# An antibody Fv against translation initiation factor 1A

The starting design was an antibody Fv whose heavy and light loops lay across strands and neighbouring loops of translation initiation factor 1A from the archaeal TACK group. All structures and outcomes here came from computational prediction and may not reflect real binding.

Target: MSKRKEDREEVERSLDAEMEELLPADELEIFGRVLEPLGKGHFRVECIDNLIRICRVRGKLRGRRAWIKRGDIVLISLWPFQRTKGDIVVRYDRQQVEWLIEKGYIPRDWATLEEG

Starting design: VH: QVQLQQSAAELARPGASVKMSCKASGYPFTFYVMHWIKQRPGQGLEWIGYIFPQLNIIEYNQKFRDKTTLTADKSSSTAYMQLSSLTSEDSAVYYCARLGSGESANDYWGQGTLVTVSA VL: QAVVTQESALTTSPGETVTLTCRSSTGALDDDVSANWVQEKPDHLFTGLIGGTSNRLPGVPARFSGSLIGDKAALTITGAQTEDEAIYFCALISVENTVFGGGTKLTVL

Here is the predicted structure of the unmutated complex.
């Protein structure tokens, strides 16, 4: 087995452990793809059910560290009694997005940064 | 290639029930909402409801809530719609249509199932 | 609930530009609504054209474009062709509801 293959397997095992805390915790958490900002920390988000919700940034993601833009893959915490709204609670980086695709959590065409 | 193949036409009597199918192929079935849509001759399109198979989330147009039951079978990639207590008002062509990931678009449609209700 | 209104019929000629409109009775479209355009050709052949107001779907000819004109969603066919003769429906799609317009019959002479 080549060194390159062994290194890839080690990274995948480490990422598996990292992602355990970043997956949906219950049925009120779903994946989304950011479509556009609406101002004041609000965003149009296409969720995994292909429907659009207005989502706001929550907690640690507020402020300058949360540079959420079109194409970002996020985790949404849905508002329990207002199904058209939610909170963005995680923004996945590129490596995490590829992990989600390979494990079958989100469809492959979500990883393309197409303007469409 | 995305295809939605609907079941054959139905001829039914008033008061009966019919169950029609929409078999999907060419895409990961559970990741897409399936809409159901009614078309009566000369009356355009009327939304019945949708099902999201992955989470079994179902939404109905209030008008059809007591008329219809939506289900899905993930293993066969097939969505189903049952119409109950049929009347002549239910005679129509019924379509399934996928809701695509390109900002909520009905991108692919089935060919339709004709339901005829007659005494 | 909202009523969606479209022109009942329009006539154009090959090579001309024609615009179809779609208006919600509630006025401007909410941010969580997707304006959708679909084409119906004879024998109940439905094809999606536009989603998200302006997003042309894969495989749809470039002559079809979607936009907003004031409070209305619009479908523009730039350089209409005889095969574009069809019925065009708009739909307003949201989490809780979807409403179709009455359809516009486009005749290409």
């Amino acid at each position: 087995m080549s060194k390159r293959k062994e290194d890839r397997e080690e990274v995948e095992r480490s990422l598996d452990a990292e992602m355990e805390e970043l997956l949906p915790a219950d049925e009120l958490e779903i994946f989304g793809r950011v479509l556009e900002p609406l101002g004041k920390g609000h965003f149009r988000v296409e969720c995994i059910d292909n429907l659009i919700r207005i989502c706001r940034v929550r907690g640690k993601l507020r402020g300058r560290r949360a540079w959420i833009k079109r194409g970002d893959i996020v985790l949404i915490s849905l508002w329990p009694f207002q199904r058209t709204k939610g909170d963005i609670v995680v923004r996945y980086d590129r490596q995490q997005v590829e992990w989600l695709i390979e494990k079958g959590y989100i469809p492959r065409d979500w990883a393309t940064l197409e303007e469409g | 290639q995305v295809q939605l193949q609907q079941s054959a036409a139905e001829l039914a009597r008033p008061g009966a029930s019919v169950k029609m199918s929409c078999k999907a192929s060419g895409y990961p079935f559970t990741f897409y909402v399936m809409h159901w849509i009614k078309q009566r001759p000369g009356q355009g399109l009327e939304w019945i409801g949708y099902i999201f198979p992955q989470l079994n989330i179902i939404e109905y147009n209030q008008k059809f809530r007591d008329k219809t039951t939506l289900t899905a079978d993930k293993s066969s990639s097939t969505a189903y719609m049952q119409l109950s207590s049929l009347t002549s008002e239910d005679s129509a062509v019924y379509y399934c249509a996928r809701l695509g990931s390109g900002e909520s678009a009905n991108d692919y449609w089935g060919q339709g199932t004709l339901v005829t209700v007659s005494a | 609930q909202a009523v969606v209104t479209q022109e009942s019929a329009l006539t154009t000629s090959p090579g001309e530009t024609v615009t179809l409109t779609c208006r919600s009775s509630t006025g401007a479209l909410d941010d969580d609504v997707s304006a959708n355009w679909v084409q119906e050709k004879p024998d109940h052949l439905f094809t999606g054209l536009i989603g998200g107001t302006s997003n042309r779907l894969p495989g749809v000819p470039a002559r079809f474009s979607g936009s907003l004109i004031g409070d209305k969603a619009a479908l523009t066919i730039t350089g209409a062709q005889t095969e574009d003769e069809a019925i065009y429906f708009c739909a307003l799609i949201s989490v809780e509801n979807t409403v179709f317009g009455g359809g516009t019959k486009l005749t290409v002479l």

Numbering is sequential along each chain. Binder residues are marked heavy or light, and all other residues belong to the target.

Heavy Phe31 rested against Ile48, Tyr105, Ile106 and Pro107, with heavy Phe52 beside Ile48 and Asp49. Heavy Glu103 formed salt bridges with Arg44 and Arg70, while light Asp31 and light Asp32 lay along Leu38, Ile52 and Ile54. Each trial modified the parent, meaning the best design up to that point.

## CDR-H2 and the light-chain loops

In trial 1, the variant with heavy Tyr50Trp and light Val33Asn was predicted to bind far less avidly than the parent. Heavy Tyr50 had leaned on Leu51, and light Val33 had only grazed Arg44. The variant could not be placed reliably, so crowding by the larger indole ring remained a guess.

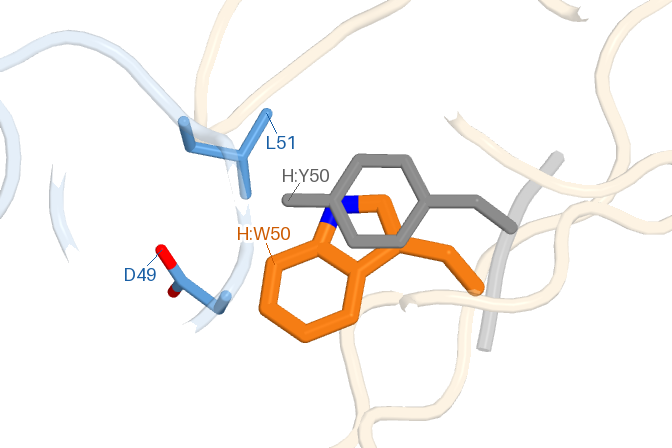
Heavy Tyr50Trp near target Asp49 and Leu51, with the old side chain gray, the new one orange and target residues blue. Throughout, dashed lines are the polar contacts of just the one model drawn; some don't hold up in repeat predictions, and the text doesn't count them.

In trial 2, light Asp32Pro and light Ser94Pro were predicted to make a much poorer binder. The aspartate had touched Ile52 and Ile54, and the serine had brushed Leu51. No dependable complex emerged. Proline restricts the backbone and removes its amide hydrogen, which may have distorted either loop.

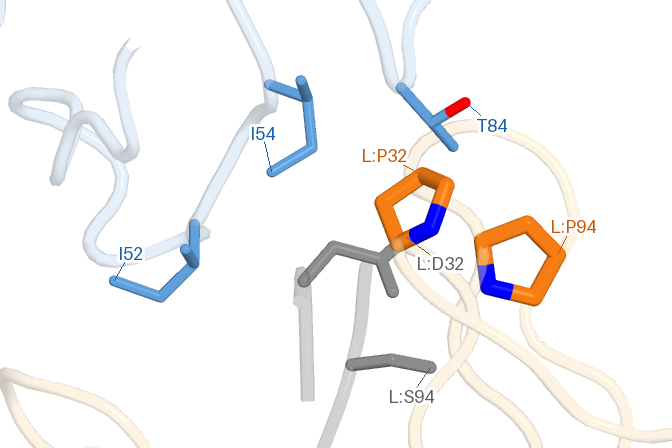
Light Asp32Pro and light Ser94Pro near target Ile52, Ile54 and Thr84.

## The heavy-chain loops and the target's 40s strand

With heavy Gly102Glu and light Ser34Arg in trial 3, predicted recognition about equalled the parent's. Both positions had made little contact. The glutamate now met Leu35 and paired with Arg44, while the arginine paired with Glu46 and hydrogen-bonded to the Asn50 backbone. Heavy Ser101 gained a hydrogen bond to Glu46, but heavy Leu99 left Asn50 and Leu51, and heavy Ser104 lost its bond to Asn50. Gains and losses apparently cancelled, and neither substitution was kept.

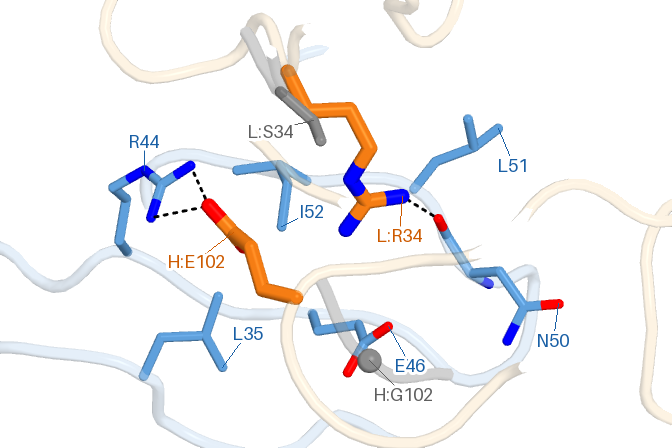
Heavy Gly102Glu and light Ser34Arg near target Arg44, Glu46 and Asn50.

For heavy Phe52Leu and heavy Gly100Ala in trial 4, the takeaway was that predicted binding deteriorated sharply. The ring had covered Ile48 and Asp49, and the glycine had skimmed Glu46 and Asn50. With no trustworthy structure, lost aromatic surface and lost loop flexibility were both plausible causes.

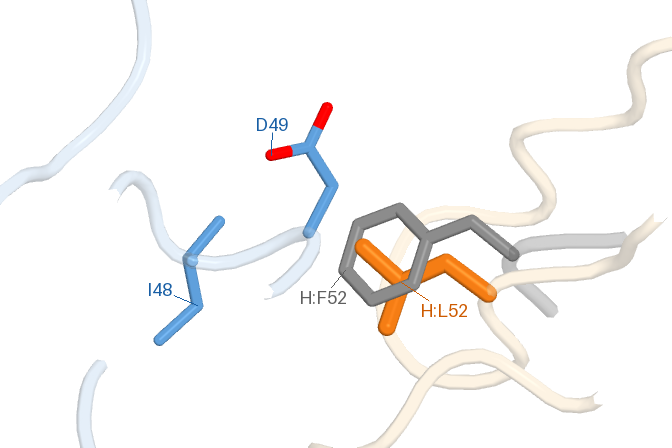
Heavy Phe52Leu beside target Ile48 and Asp49.

In trial 5, the variant with heavy Gly102Ala and heavy Glu103Met was expected to bind more avidly, and it became the parent. The alanine touched Leu35 and added a backbone hydrogen bond to Glu46. The methionine gave up the glutamate's salt bridges, kept its backbone bond to Glu46, and lay against Arg33, Leu35, Glu46 and Leu113. Heavy Leu99, Ser101 and Ser104 changed contacts as in trial 3. Nonpolar side chains seemed to suit the surface around Leu35, although the credit could not be divided.

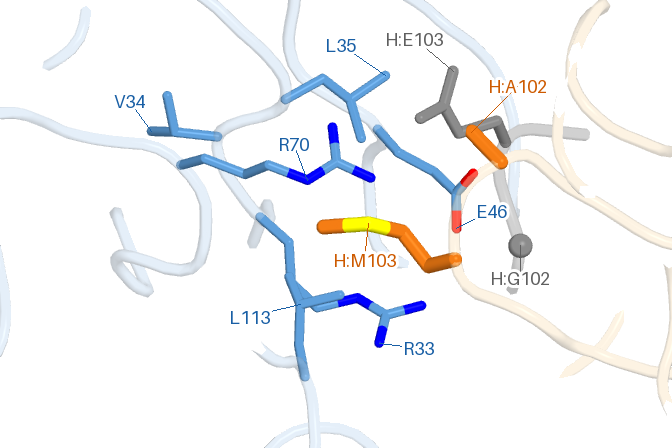
Heavy Glu103Met and heavy Gly102Ala near target Arg33, Leu35, Glu46 and Leu113, with the old binder laid onto the new pose.

Trial 6 combined heavy Val33Arg, Leu55Ile and Met103Trp with light Ile93Val, and was predicted to give a poorer binder. The arginine hydrogen-bonded to the Asp49 and Asn50 backbones, and the tryptophan reached Arg70 and Gly71 while leaving Leu113. Heavy position 55 lost its faint touch on Ile30, light position 93 still grazed Leu51, and light Glu96 left Thr84. These contacts did not clearly explain the decline.

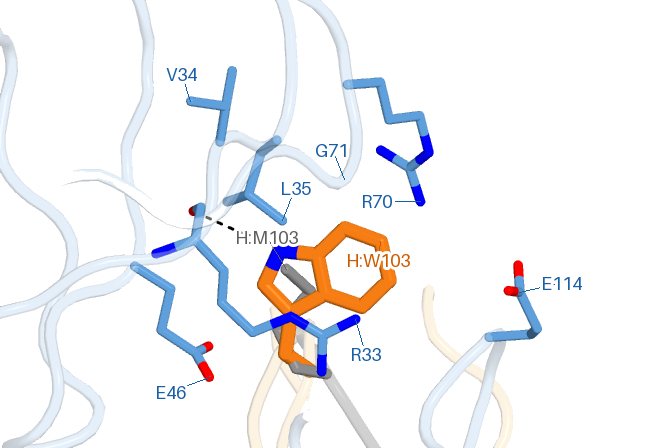
Heavy Met103Trp near target Arg33, Leu35, Glu46 and Arg70.

With heavy Phe31Tyr, Phe52Val, Leu55Arg and Ser101Asn in trial 7, predicted recognition was far poorer than the parent's. Both phenylalanines had flanked Ile48, the leucine had grazed Ile30, and the serine had bonded to Glu46. No reliable arrangement was found, and no single substitution could be blamed.

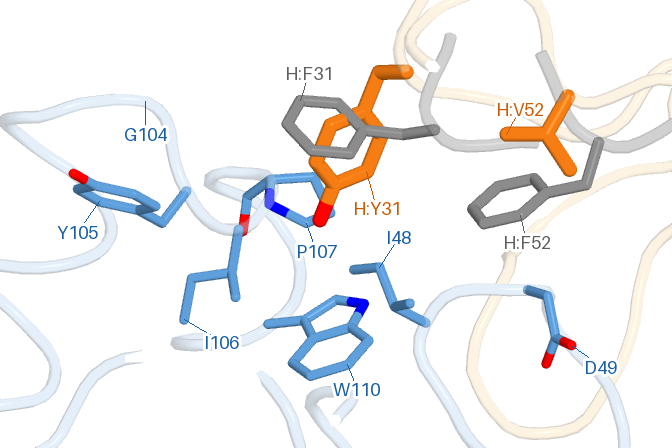
Heavy Phe31Tyr and heavy Phe52Val near target Ile48, Asp49 and Tyr105, with the variant laid onto the earlier design's pose.

## The face formed by Leu38, Leu51, Ile52 and Ile54

For heavy Val33Leu and light Asp31Leu in trial 8, predicted binding improved, and both were carried forward. Heavy Leu33 kept the valine's contact with Asp49 and extended to Leu51. Light Leu31 retained Leu38, Ile54 and the backbone hydrogen bond to Arg44, but gave up a salt bridge that the parent made with that arginine. A leucine probably matched these greasy neighbours better than a carboxylate, which is costly to strip of water.

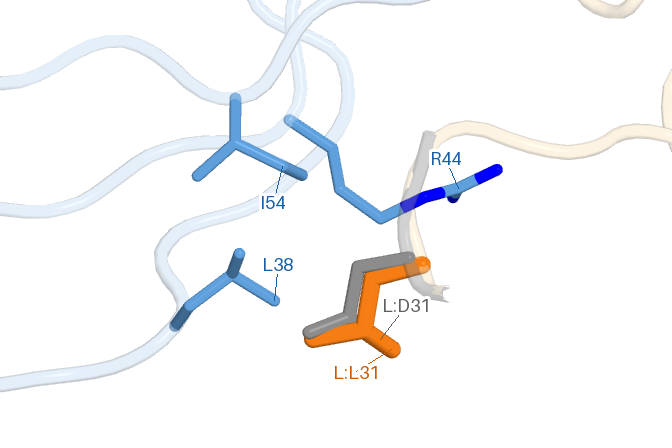
Light Asp31Leu beside target Leu38, Arg44 and Ile54.

In trial 9, the variant with light Ile93Ser and light Val95Phe was expected to bind far less avidly. The isoleucine had brushed Leu51, while the valine had nestled among Leu51, Arg53 and Thr84. The complex could not be modelled with confidence, perhaps because a phenyl ring overfilled that space.

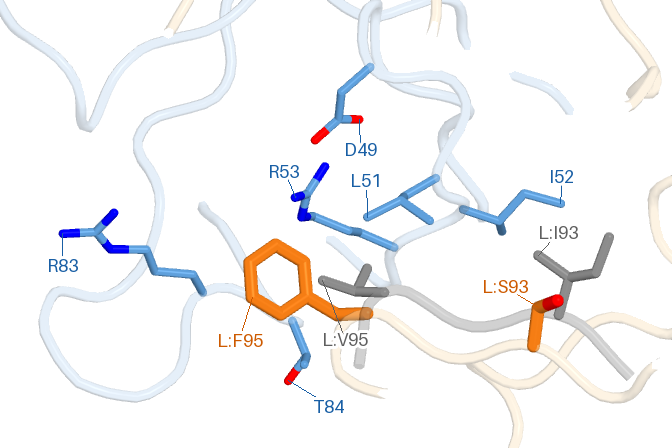
Light Val95Phe and light Ile93Ser near target Leu51, Arg53 and Thr84.

In trial 10, heavy Gln54Leu and Ser104Asp with light Asp32Val and Ser34Ile were predicted to make a better binder, which became the parent. Light Val32 added Arg53 and Thr84 to the aspartate's contacts with Ile52 and Ile54. Heavy Phe31 and heavy Leu33 gained backbone hydrogen bonds to Asn50, while heavy Leu54 and light Ile34 stayed peripheral. Heavy Asp104 sat near the like-charged Asp109, so it may have been merely tolerated within a favourable set.

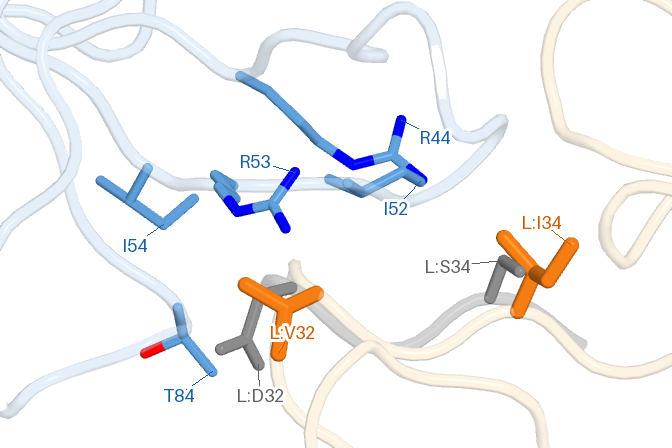
Light Asp32Val and light Ser34Ile near target Ile52, Arg53, Ile54 and Thr84.

## Across the heavy and light contact surfaces

With heavy Phe52Asp and heavy Met103Lys in trial 11, predicted recognition was far poorer. The aspartate lost Ile48 and placed a negative charge beside Asp49. The lysine kept the backbone bond to Glu46 and touched Trp110 and Leu113, but no longer lay against Arg33 or Leu35. Heavy Phe31 also left Ile106. Repulsion and lost nonpolar contact probably both contributed.

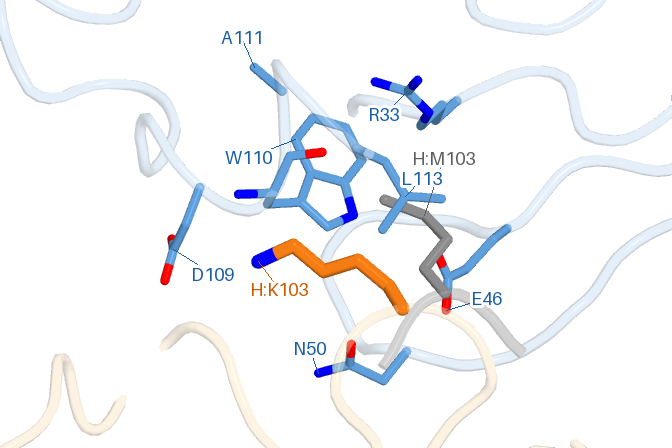
Heavy Met103Lys near target Arg33, Glu46, Trp110 and Leu113.

Trial 12 joined heavy Glu59Tyr with light Leu31Phe, Val33Gln and Val95Arg, and predicted binding deteriorated greatly. In the parent, heavy Glu59 had paired with Arg83, and light Val95 had touched both Arg53 and Arg83. The variant had no credible placement, but removing that acid and adding a positive charge near those arginines could have been costly.

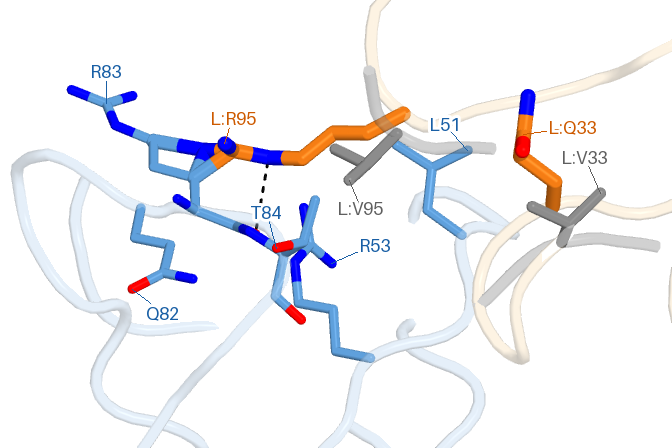
Light Val95Arg and light Val33Gln, with target Leu51, Arg53 and Arg83.

In trial 13, the variant with heavy Phe31Leu, Leu33Ile and Phe52Leu plus light Val95Ile was expected to bind far less avidly. Its position on the target was unresolved. All the new side chains were hydrophobic, suggesting that shape also mattered, possibly that of the rings around Ile48.

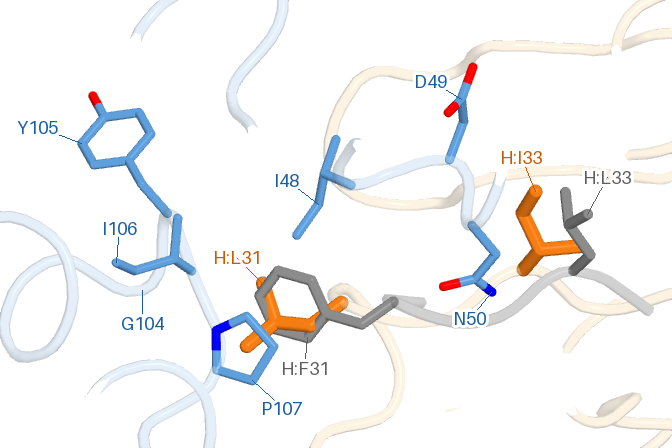
Heavy Phe31Leu and heavy Leu33Ile near target Ile48, Asn50 and Tyr105.

In trial 14, heavy Phe31Ala, Phe52Val and Met103Lys with light Val32Phe were predicted to make a much poorer binder. The set removed both rings beside Ile48, charged the side chain facing Leu35 and enlarged the one facing Ile52. Without a dependable structure, these effects could not be separated.

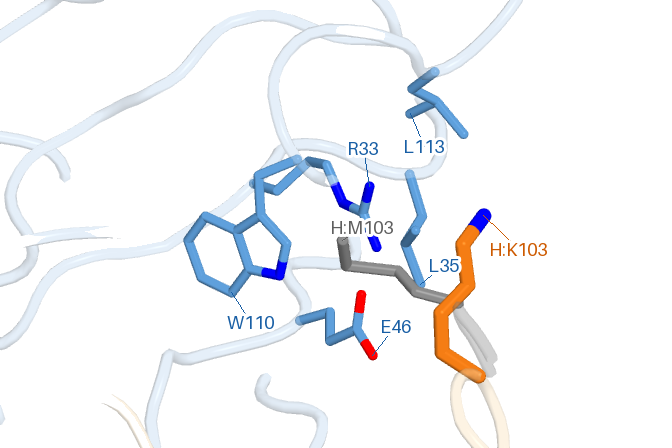
Heavy Met103Lys near target Arg33, Leu35, Glu46 and Trp110.

## Around Asn50 and the interface rim

With heavy Leu33Ile and light Leu31Ile in trial 15, predicted recognition was about equal to the parent's. Heavy Ile33 rested less on Asn50 but kept the backbone bond to it, and light Ile31 reproduced the leucine's contacts. Both sites seemed to accept either isomer, so heavy Leu33Ile was an unlikely sole cause of the trial 13 result. The leucines stayed.

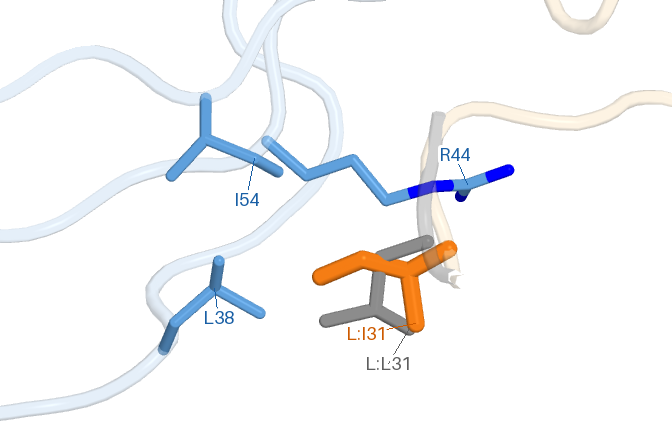
Light Leu31Ile beside target Leu38, Arg44 and Ile54.

For heavy Tyr32Val and heavy Leu55Asn in trial 16, predicted binding deteriorated sharply. The tyrosine had only skimmed Asn50 and Asp109, and the leucine Ile30 and Ile48. The valine still grazed Asn50, while the asparagine made no lasting contact. Heavy Phe31 and heavy Leu33 lost their backbone bonds to Asn50, suggesting that peripheral residues had helped position CDR-H1.

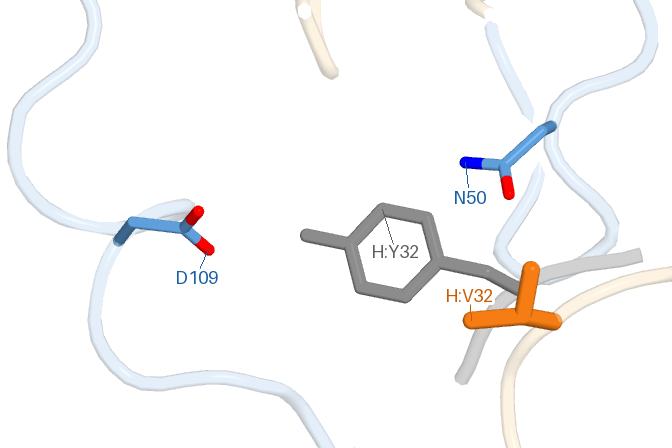
Heavy Tyr32Val near target Asn50 and Asp109.

In trial 17, the variant with heavy Leu54Val and heavy Ser101Leu was expected to bind far less avidly. The valine lost a faint touch on Ile48. Heavy Leu101 met Asn50 but could not supply the serine's hydrogen bond to Glu46, and heavy Met103 left Trp110. That hydroxyl may have helped seat CDR-H3.

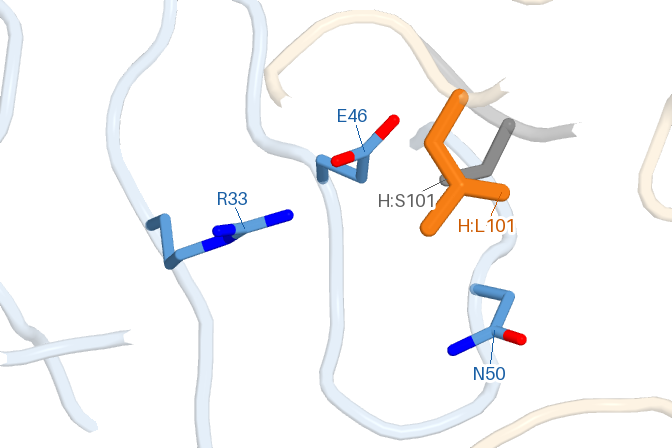
Heavy Ser101Leu near target Arg33, Glu46 and Asn50.

## The whole interface

The best design came from trial 10. It carried heavy Val33Leu, Gln54Leu, Gly102Ala, Glu103Met and Ser104Asp, with light Asp31Leu, Asp32Val and Ser34Ile. Its interface was modelled confidently, and it was predicted to bind far better than the starting design.

Final design: VH: QVQLQQSAAELARPGASVKMSCKASGYPFTFYLMHWIKQRPGQGLEWIGYIFPLLNIIEYNQKFRDKTTLTADKSSSTAYMQLSSLTSEDSAVYYCARLGSAMDANDYWGQGTLVTVSA VL: QAVVTQESALTTSPGETVTLTCRSSTGALDLVVIANWVQEKPDHLFTGLIGGTSNRLPGVPARFSGSLIGDKAALTITGAQTEDEAIYFCALISVENTVFGGGTKLTVL

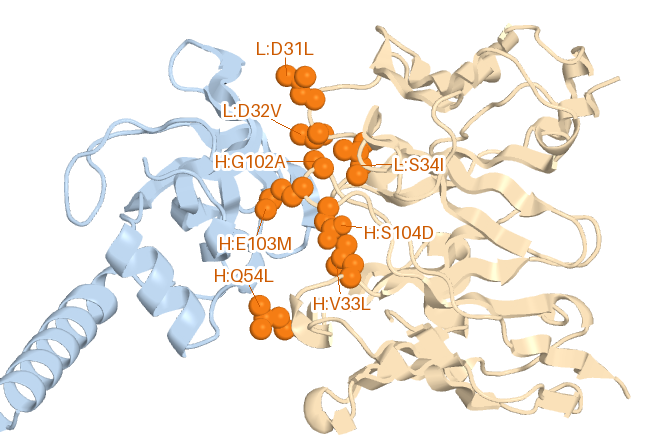
The final complex, with the target pale blue, the binder pale orange and side chains that differ from the start as orange spheres.

The predictions favoured nonpolar side chains over the target's hydrophobic patches, even at the expense of salt bridges. That meant leucine or isoleucine at heavy 33 and light 31, valine at light 32 and light 95, and alanine and methionine at heavy 102 and 103. Heavy Phe31 and Phe52 flanked Ile48, and every variant replacing either fared far worse, though neither was changed alone.

The favoured polar contacts were backbone hydrogen bonds to Arg44, Glu46, Asn50 and Arg83, the heavy Ser101 hydroxyl on Glu46, and the heavy Glu59 salt bridge to Arg83. With the caution that substitutions always came in groups, the predictions argued against prolines in the light loops, an acid beside Asp49, lysine at heavy 103, bulk at light 95, and assuming that lightly contacting residues such as heavy Tyr32 and Leu55 were dispensable.